Student: What surface does the binder cover on this target, the ribosomal protein S18 acetylase RimI from Burkholderiaceae?

The target sequence is: MSIEVREANLEDAEAIATVHVATWQAAYIGIIPEHFLNELTVAGRTAGWQKALGNGRIRVLLAHTGHVLVGWIAFGRSRDEDKDSQWAEVEAFYVLPSWWGKGVGRRLSDAVKMQLRDAGYKHVALWVLAENHRAIAAYRKLGFVHDGSSKSTQIGGASLVELRYHRALAD

The starting minibinder is: MEILNKDVSEETKARMRAVGEKIVAEAKKEYPGWSVNNVAVNMDASGEIGVFIIMIRDGEALALSYRSK

Predicted starting complex, target first:
Amino acid sequence: MSIEVREANLEDAEAIATVHVATWQAAYIGIIPEHFLNELTVAGRTAGWQKALGNGRIRVLLAHTGHVLVGWIAFGRSRDEDKDSQWAEVEAFYVLPSWWGKGVGRRLSDAVKMQLRDAGYKHVALWVLAENHRAIAAYRKLGFVHDGSSKSTQIGGASLVELRYHRALAD
Amino acid sequence: MEILNKDVSEETKARMRAVGEKIVAEAKKEYPGWSVNNVAVNMDASGEIGVFIIMIRDGEALALSYRSK
């Protein structure tokens, strides 16, 4: 199979939303409240992505093979108060479970690393749910390390902990 | 089936649903053993219809994107 990676535009909001809903409903069972997962809709997520892409702050690379959507990675400048202009952020990074272990995450991470280096960033960080052990293991394989920071976040009425991971872009 | 465009006529919605139903039928044939979980349909600025499908099977998910003229 041949995985193609390209930068998304506003017309891709539906595809991004479709992967988003499918991934959350497959990957977050037992971590995020089931009622919240069951209430996700492609329409609701599409509207959110149309706004995010339209304001120009966030960029997305989308992976697919033919009409099969595989995953995506969303990135931009860091929103964290303790980070300066040398820092980028991966805001979301999803690969559908049936594509795990097939190099898709590395393809997307490498493509984003190239884009971020070209834009002049020196570092990139992300936040990951502490209970999402599969994602943490995947980020470590991609060269990310925990920086000691954590924060609380509210999802579906539950208080969850996020951990920050980061890496340098020079390698 | 969700029609993603907010401000389209009922005639246009009917056409979009018909395209969506045809594409869903084709996807079911291509992916036997998978169940349709979610279908969304949009029309872009050029009038091209996109059909977005989530299919599920034994805890697995497929996300599919189709275009029709």

Tutor: Its sheet covers the target helix bearing Glu14, Thr18 and Ala22, reaches the target's Val42, and pairs with the backbone at His67 and Leu69. All structures and binding effects here come from computation, not measurement.

Student: What does Phe52Trp do?

Tutor: Computed binding drops sharply. Phe52, on the binder's second strand, rests against the target's Glu14, Ala15 and Thr18. With tryptophan the model finds no reliable placement, perhaps because the double ring is too bulky.

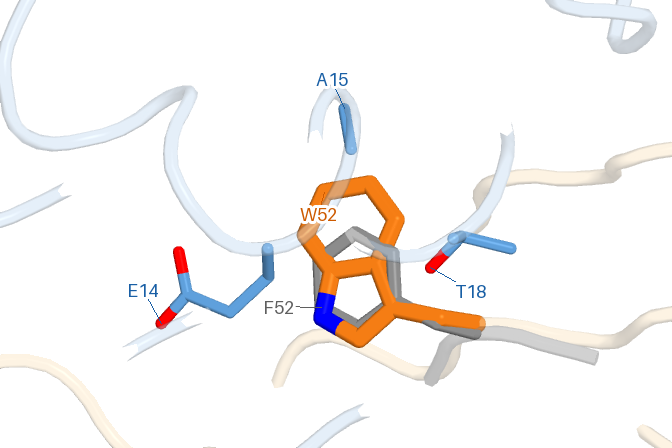
Phe52Trp by the target's Glu14, Ala15 and Thr18, with the old side chain gray, the new one orange and target residues blue. In every panel, a dashed line is a polar contact in that particular model; some don't hold up in repeat predictions, and the text doesn't count them.

Student: And Asn42Tyr + Ser65Gln + Tyr66Asn?

Tutor: That variant ranks far lower. Originally, the binder's Asn42 hydrogen-bonds to the target's Glu14, while its Ser65 and Tyr66 do so to His67. The new complex is uncertain, and no single mutation can be blamed.

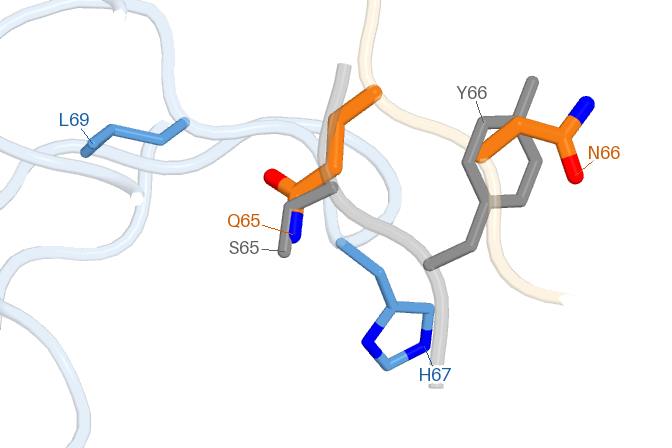
Ser65Gln and Tyr66Asn near the target's His67 and Leu69.

Student: How about Asn38Trp?

Tutor: By the model, it is much less likely to bind. Asn38, on the binder's first strand, only grazes the target's Val42. A large aromatic may not fit there, though no dependable structure shows this.

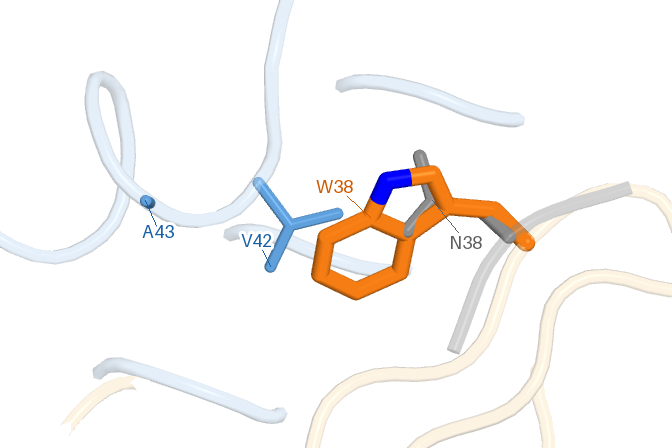
Asn38Trp beside the target's Val42 and Ala43.

Student: What happens with Ile53Thr?

Tutor: It is predicted to weaken binding greatly. The binder's Ile53 hardly meets the target's Thr18, so contacts don't explain this. A smaller, polar residue might unsettle the binder's own fold.

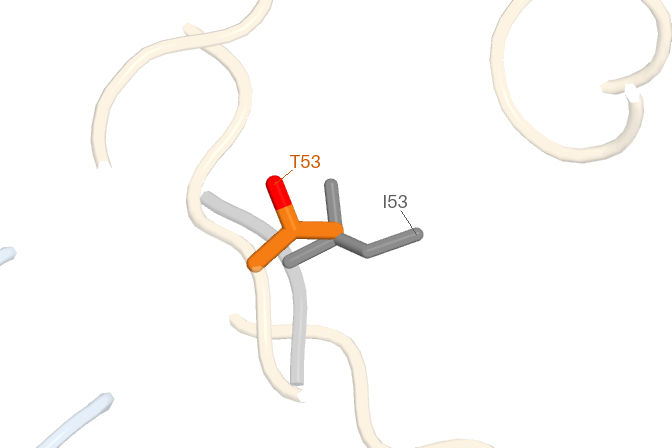
Ile53Thr, with no target residue close enough to draw.

Student: And Tyr66Arg?

Tutor: This ranks far lower. Tyr66, on the binder's third strand, lies against the target's His67 and hydrogen-bonds to it. Arginine yields no clear arrangement, possibly because a flexible, charged chain substitutes poorly for the ring.

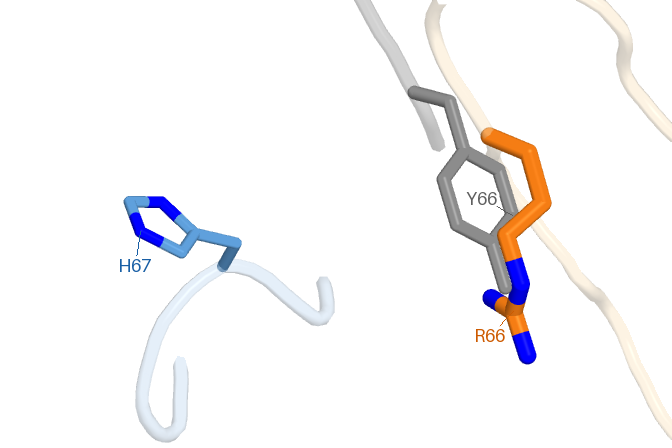
Tyr66Arg next to the target's His67.

Student: What about Ala63Ile?

Tutor: Computed binding falls steeply. The binder's Ala63 touches the target's Val19 and Leu69 and pairs with the Leu69 backbone. The variant has no convincing placement; a branched side chain could push the strands apart.

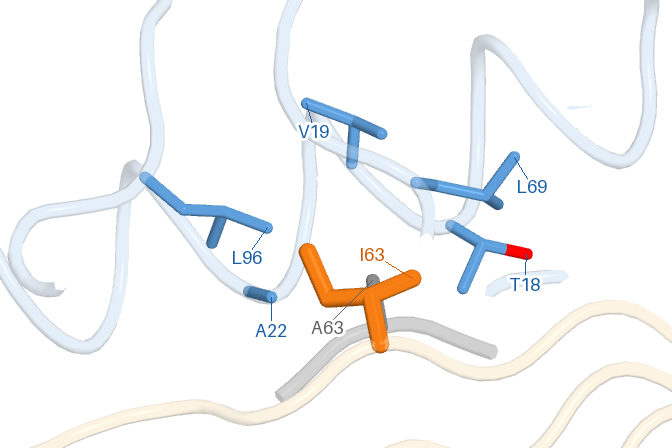
Ala63Ile laid onto the earlier pose, near the target's Thr18, Val19 and Leu69.

Student: How does Ala40Phe fare?

Tutor: The model makes it far less likely to bind. Ala40, on the binder's first strand, sits against the target's Val42. A ring probably overfills that space, although the resulting structure is uncertain.

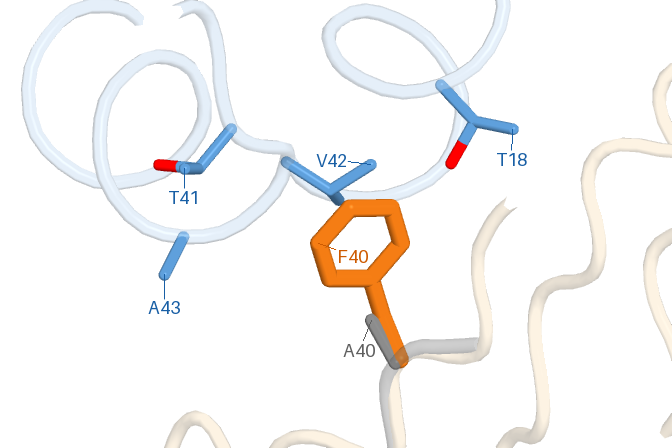
Ala40Phe laid onto the earlier pose, near the target's Thr18 and Val42.

Student: And Ala63Lys?

Tutor: It also ranks far lower, with no reliable complex. Lysine brings length and charge toward the target's nonpolar Val19 and Leu69. Since isoleucine fares similarly, size looks like the shared problem.

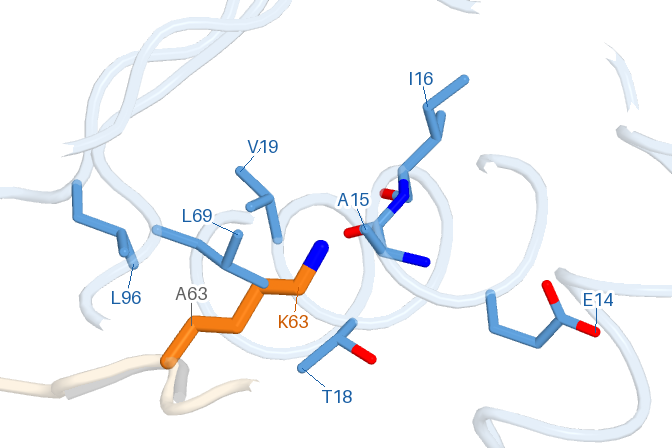
Ala63Lys laid onto the earlier pose, near the target's Ala15, Val19 and Leu69.

Student: What comes of Glu2Ala + Leu4Arg + Glu30Tyr?

Tutor: Predicted binding weakens greatly. Beforehand, the binder's Glu2 brushes the target's Thr41 to Ala43, its Leu4 rests on Glu14 and Ala43, and its helical Glu30 hydrogen-bonds to His67. Afterward the placement is unclear, and the effects cannot be separated.

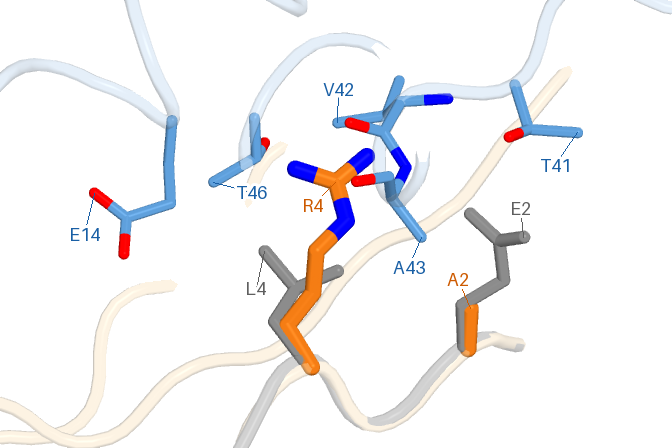
Leu4Arg and Glu2Ala laid onto the earlier pose, near the target's Glu14, Val42 and Ala43.

Student: And Tyr31Met + Asn38Asp + Ile53Val?

Tutor: Computed binding goes far down, and the complex is uncertain. Methionine lacks the hydroxyl with which the binder's Tyr31 can hydrogen-bond to the target's His67. The other positions start with only glancing contact, but any of these mutations could contribute.

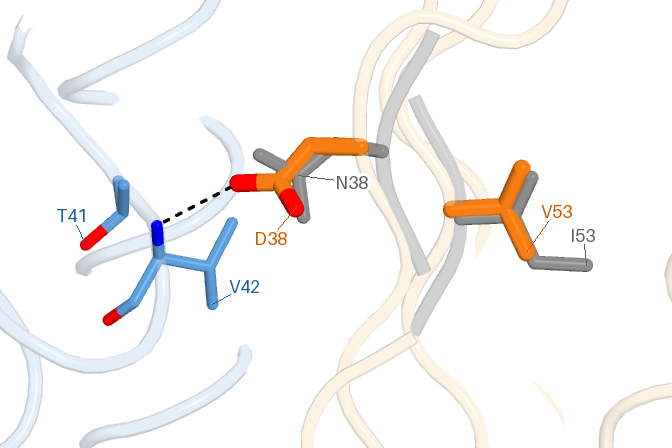
Asn38Asp and Ile53Val, with the target's Thr41 and Val42.

Student: What does Ser65Asn do?

Tutor: It ranks much lower. The binder's Ser65 touches the target's Leu69 and pairs with the His67 backbone. Asparagine, larger and less suited to strands, may disturb that pairing; no trustworthy placement emerges.

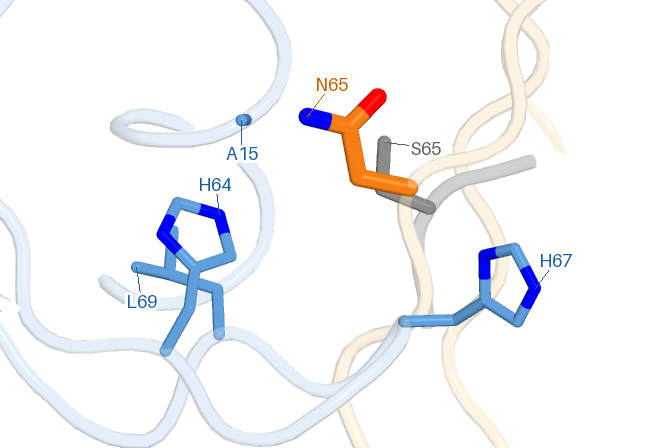
Ser65Asn near the target's His67 and Leu69.

Student: How about Phe52Tyr?

Tutor: It is more likely to bind, by the model, and becomes the best design so far. The ring still meets the target's Glu14, Ala15 and Thr18, so contacts don't explain the gain. The hydroxyl may suit the polar surroundings without tryptophan's bulk.

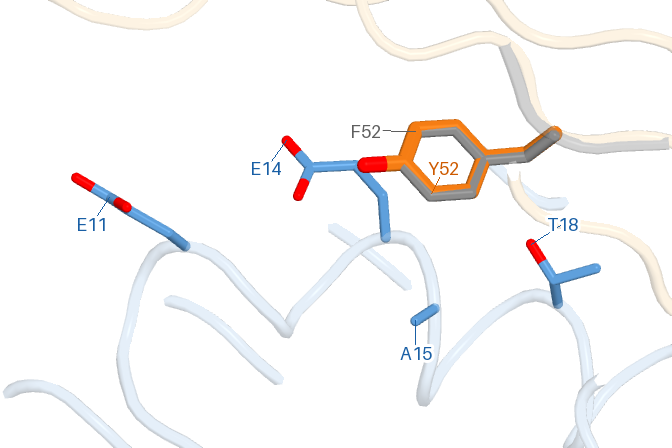
Phe52Tyr by the target's Glu11, Glu14, Ala15 and Thr18.

Student: And adding Asn38Asp to that?

Tutor: Computed binding goes up, so it is carried forward. Where asparagine only grazed, the binder's Asp38 presses against the target's Thr41 and Val42 and hydrogen-bonds to the Val42 backbone. The binder's Ile54 also reaches Val42. A compact carboxylate accepts backbone hydrogen bonds well, which may explain the gain. Its earlier showing may reflect the accompanying mutations or the absence of Tyr52.

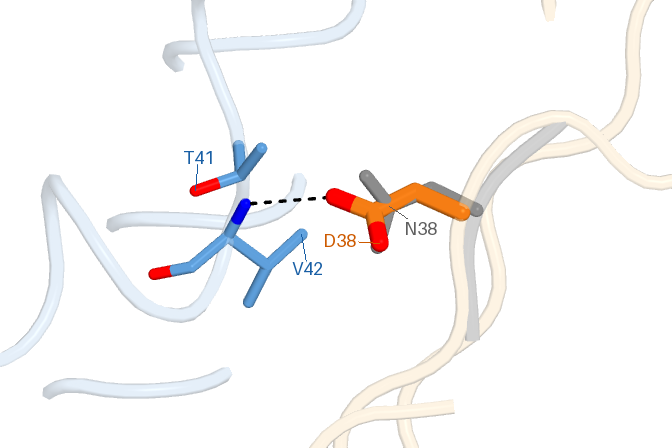
Asn38Asp beside the target's Thr41 and Val42.

Student: What about Leu4Met + Ala63Phe + Ser65Pro?

Tutor: This ranks far below the best design so far, with no reliable placement. The binder's Leu4 touched the target's Glu14 and Ala43. Phenylalanine may crowd Thr18, Val19 and Leu69, and proline lacks the backbone hydrogen used in strand pairing, but neither effect is isolated.

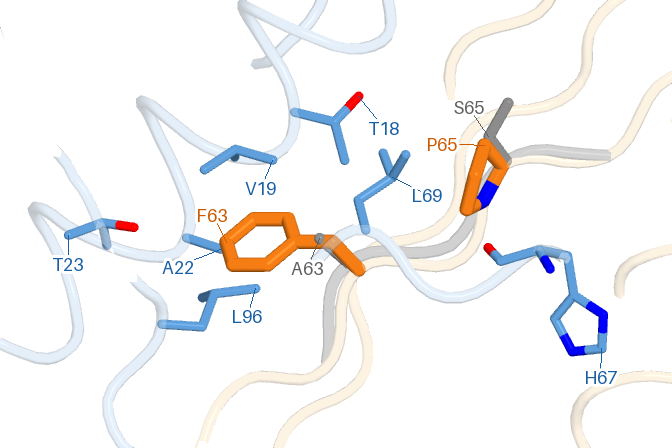
Ala63Phe and Ser65Pro laid onto the earlier pose, near the target's Val19, His67 and Leu69.

Student: And Tyr52Trp?

Tutor: Binding is predicted to weaken sharply. Like tyrosine at this stage, tryptophan touches the target's Glu14 and Ala15, but the binder's Asp38 no longer rests against Val42. The larger ring may shift the sheet, consistent with Phe52Trp.

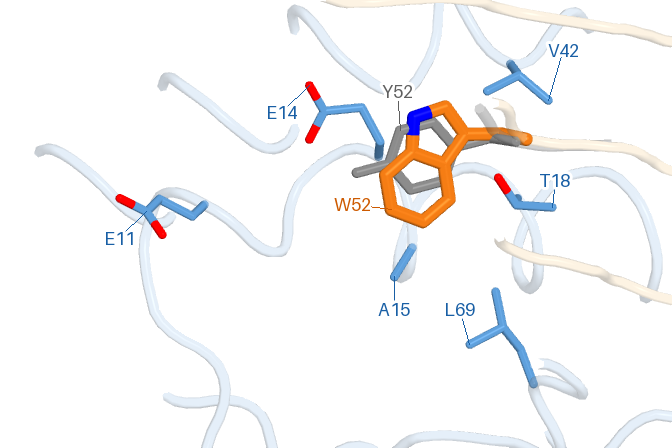
Tyr52Trp near the target's Glu14, Ala15, Thr18 and Val42.

Student: What happens with Asn42Arg + Gly50Arg + Ile56Met?

Tutor: It ranks higher and becomes the best design so far. The binder's Asn42 hydrogen-bonded to the target's Glu14; Arg42 forms salt bridges with Glu11 and Glu14 and hydrogen-bonds to the Glu11 backbone. Binder positions 50 and 56 had no lasting contact, but Arg50 now hydrogen-bonds to that backbone too, and Met56 meets the target's Gln25. Positive charge plausibly suits this acidic patch, though no mutation earns individual credit.

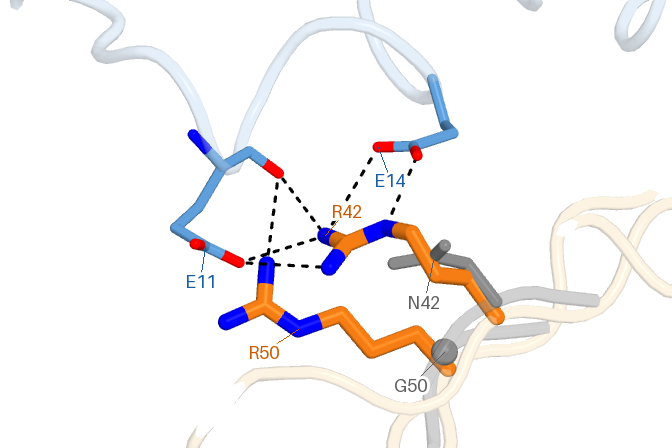
Asn42Arg and Gly50Arg by the target's Glu11 and Glu14.

Student: And Ile54Val?

Tutor: Computed binding stays about level, and isoleucine is retained. Valine keeps the target's Val21 and Ala22 but loses Thr18 and Val42. The binder's Tyr52 regains Thr18, perhaps compensating.

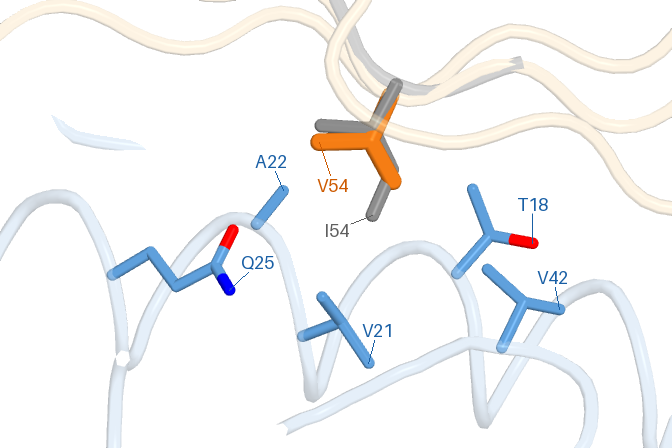
Ile54Val among the target's Thr18, Val21, Ala22 and Val42.

Student: Which design is best overall?

Tutor: The one with Asn38Asp + Asn42Arg + Gly50Arg + Phe52Tyr + Ile56Met. It ranks far above the start, and its interface is confidently predicted.

Its sequence is: MEILNKDVSEETKARMRAVGEKIVAEAKKEYPGWSVNDVAVRMDASGEIRVYIIMMRDGEALALSYRSK

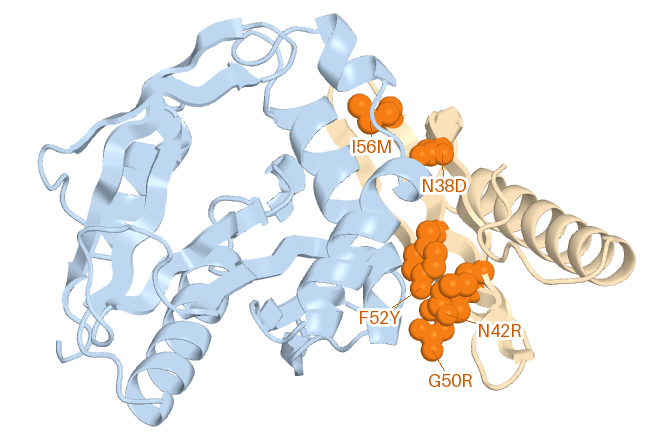
The final complex, with the target pale blue, the binder pale orange and changed side chains as orange spheres.

Student: So what does this target want from a binder?

Tutor: The predictions favor tyrosine at binder position 52 over the target's Glu14 and Ala15, aspartate at 38 by the Val42 backbone, and isoleucine or valine at 54 against Val21 and Ala22. As a group, they favor arginines at 42 and 50 near the acidic patch with methionine at 56 by Gln25.

They also favor keeping the binder's Ala40, Ala63 and Ser65 small, the last two pairing with the target's Leu69 and His67, and retaining Tyr66 and Ile53. The binder's Glu30 and Tyr31 also hold His67, though neither is changed alone. The mutations to avoid, by the model, are tryptophan at 38 or 52, threonine at 53, arginine at 66, and added bulk at 40, 63 or 65.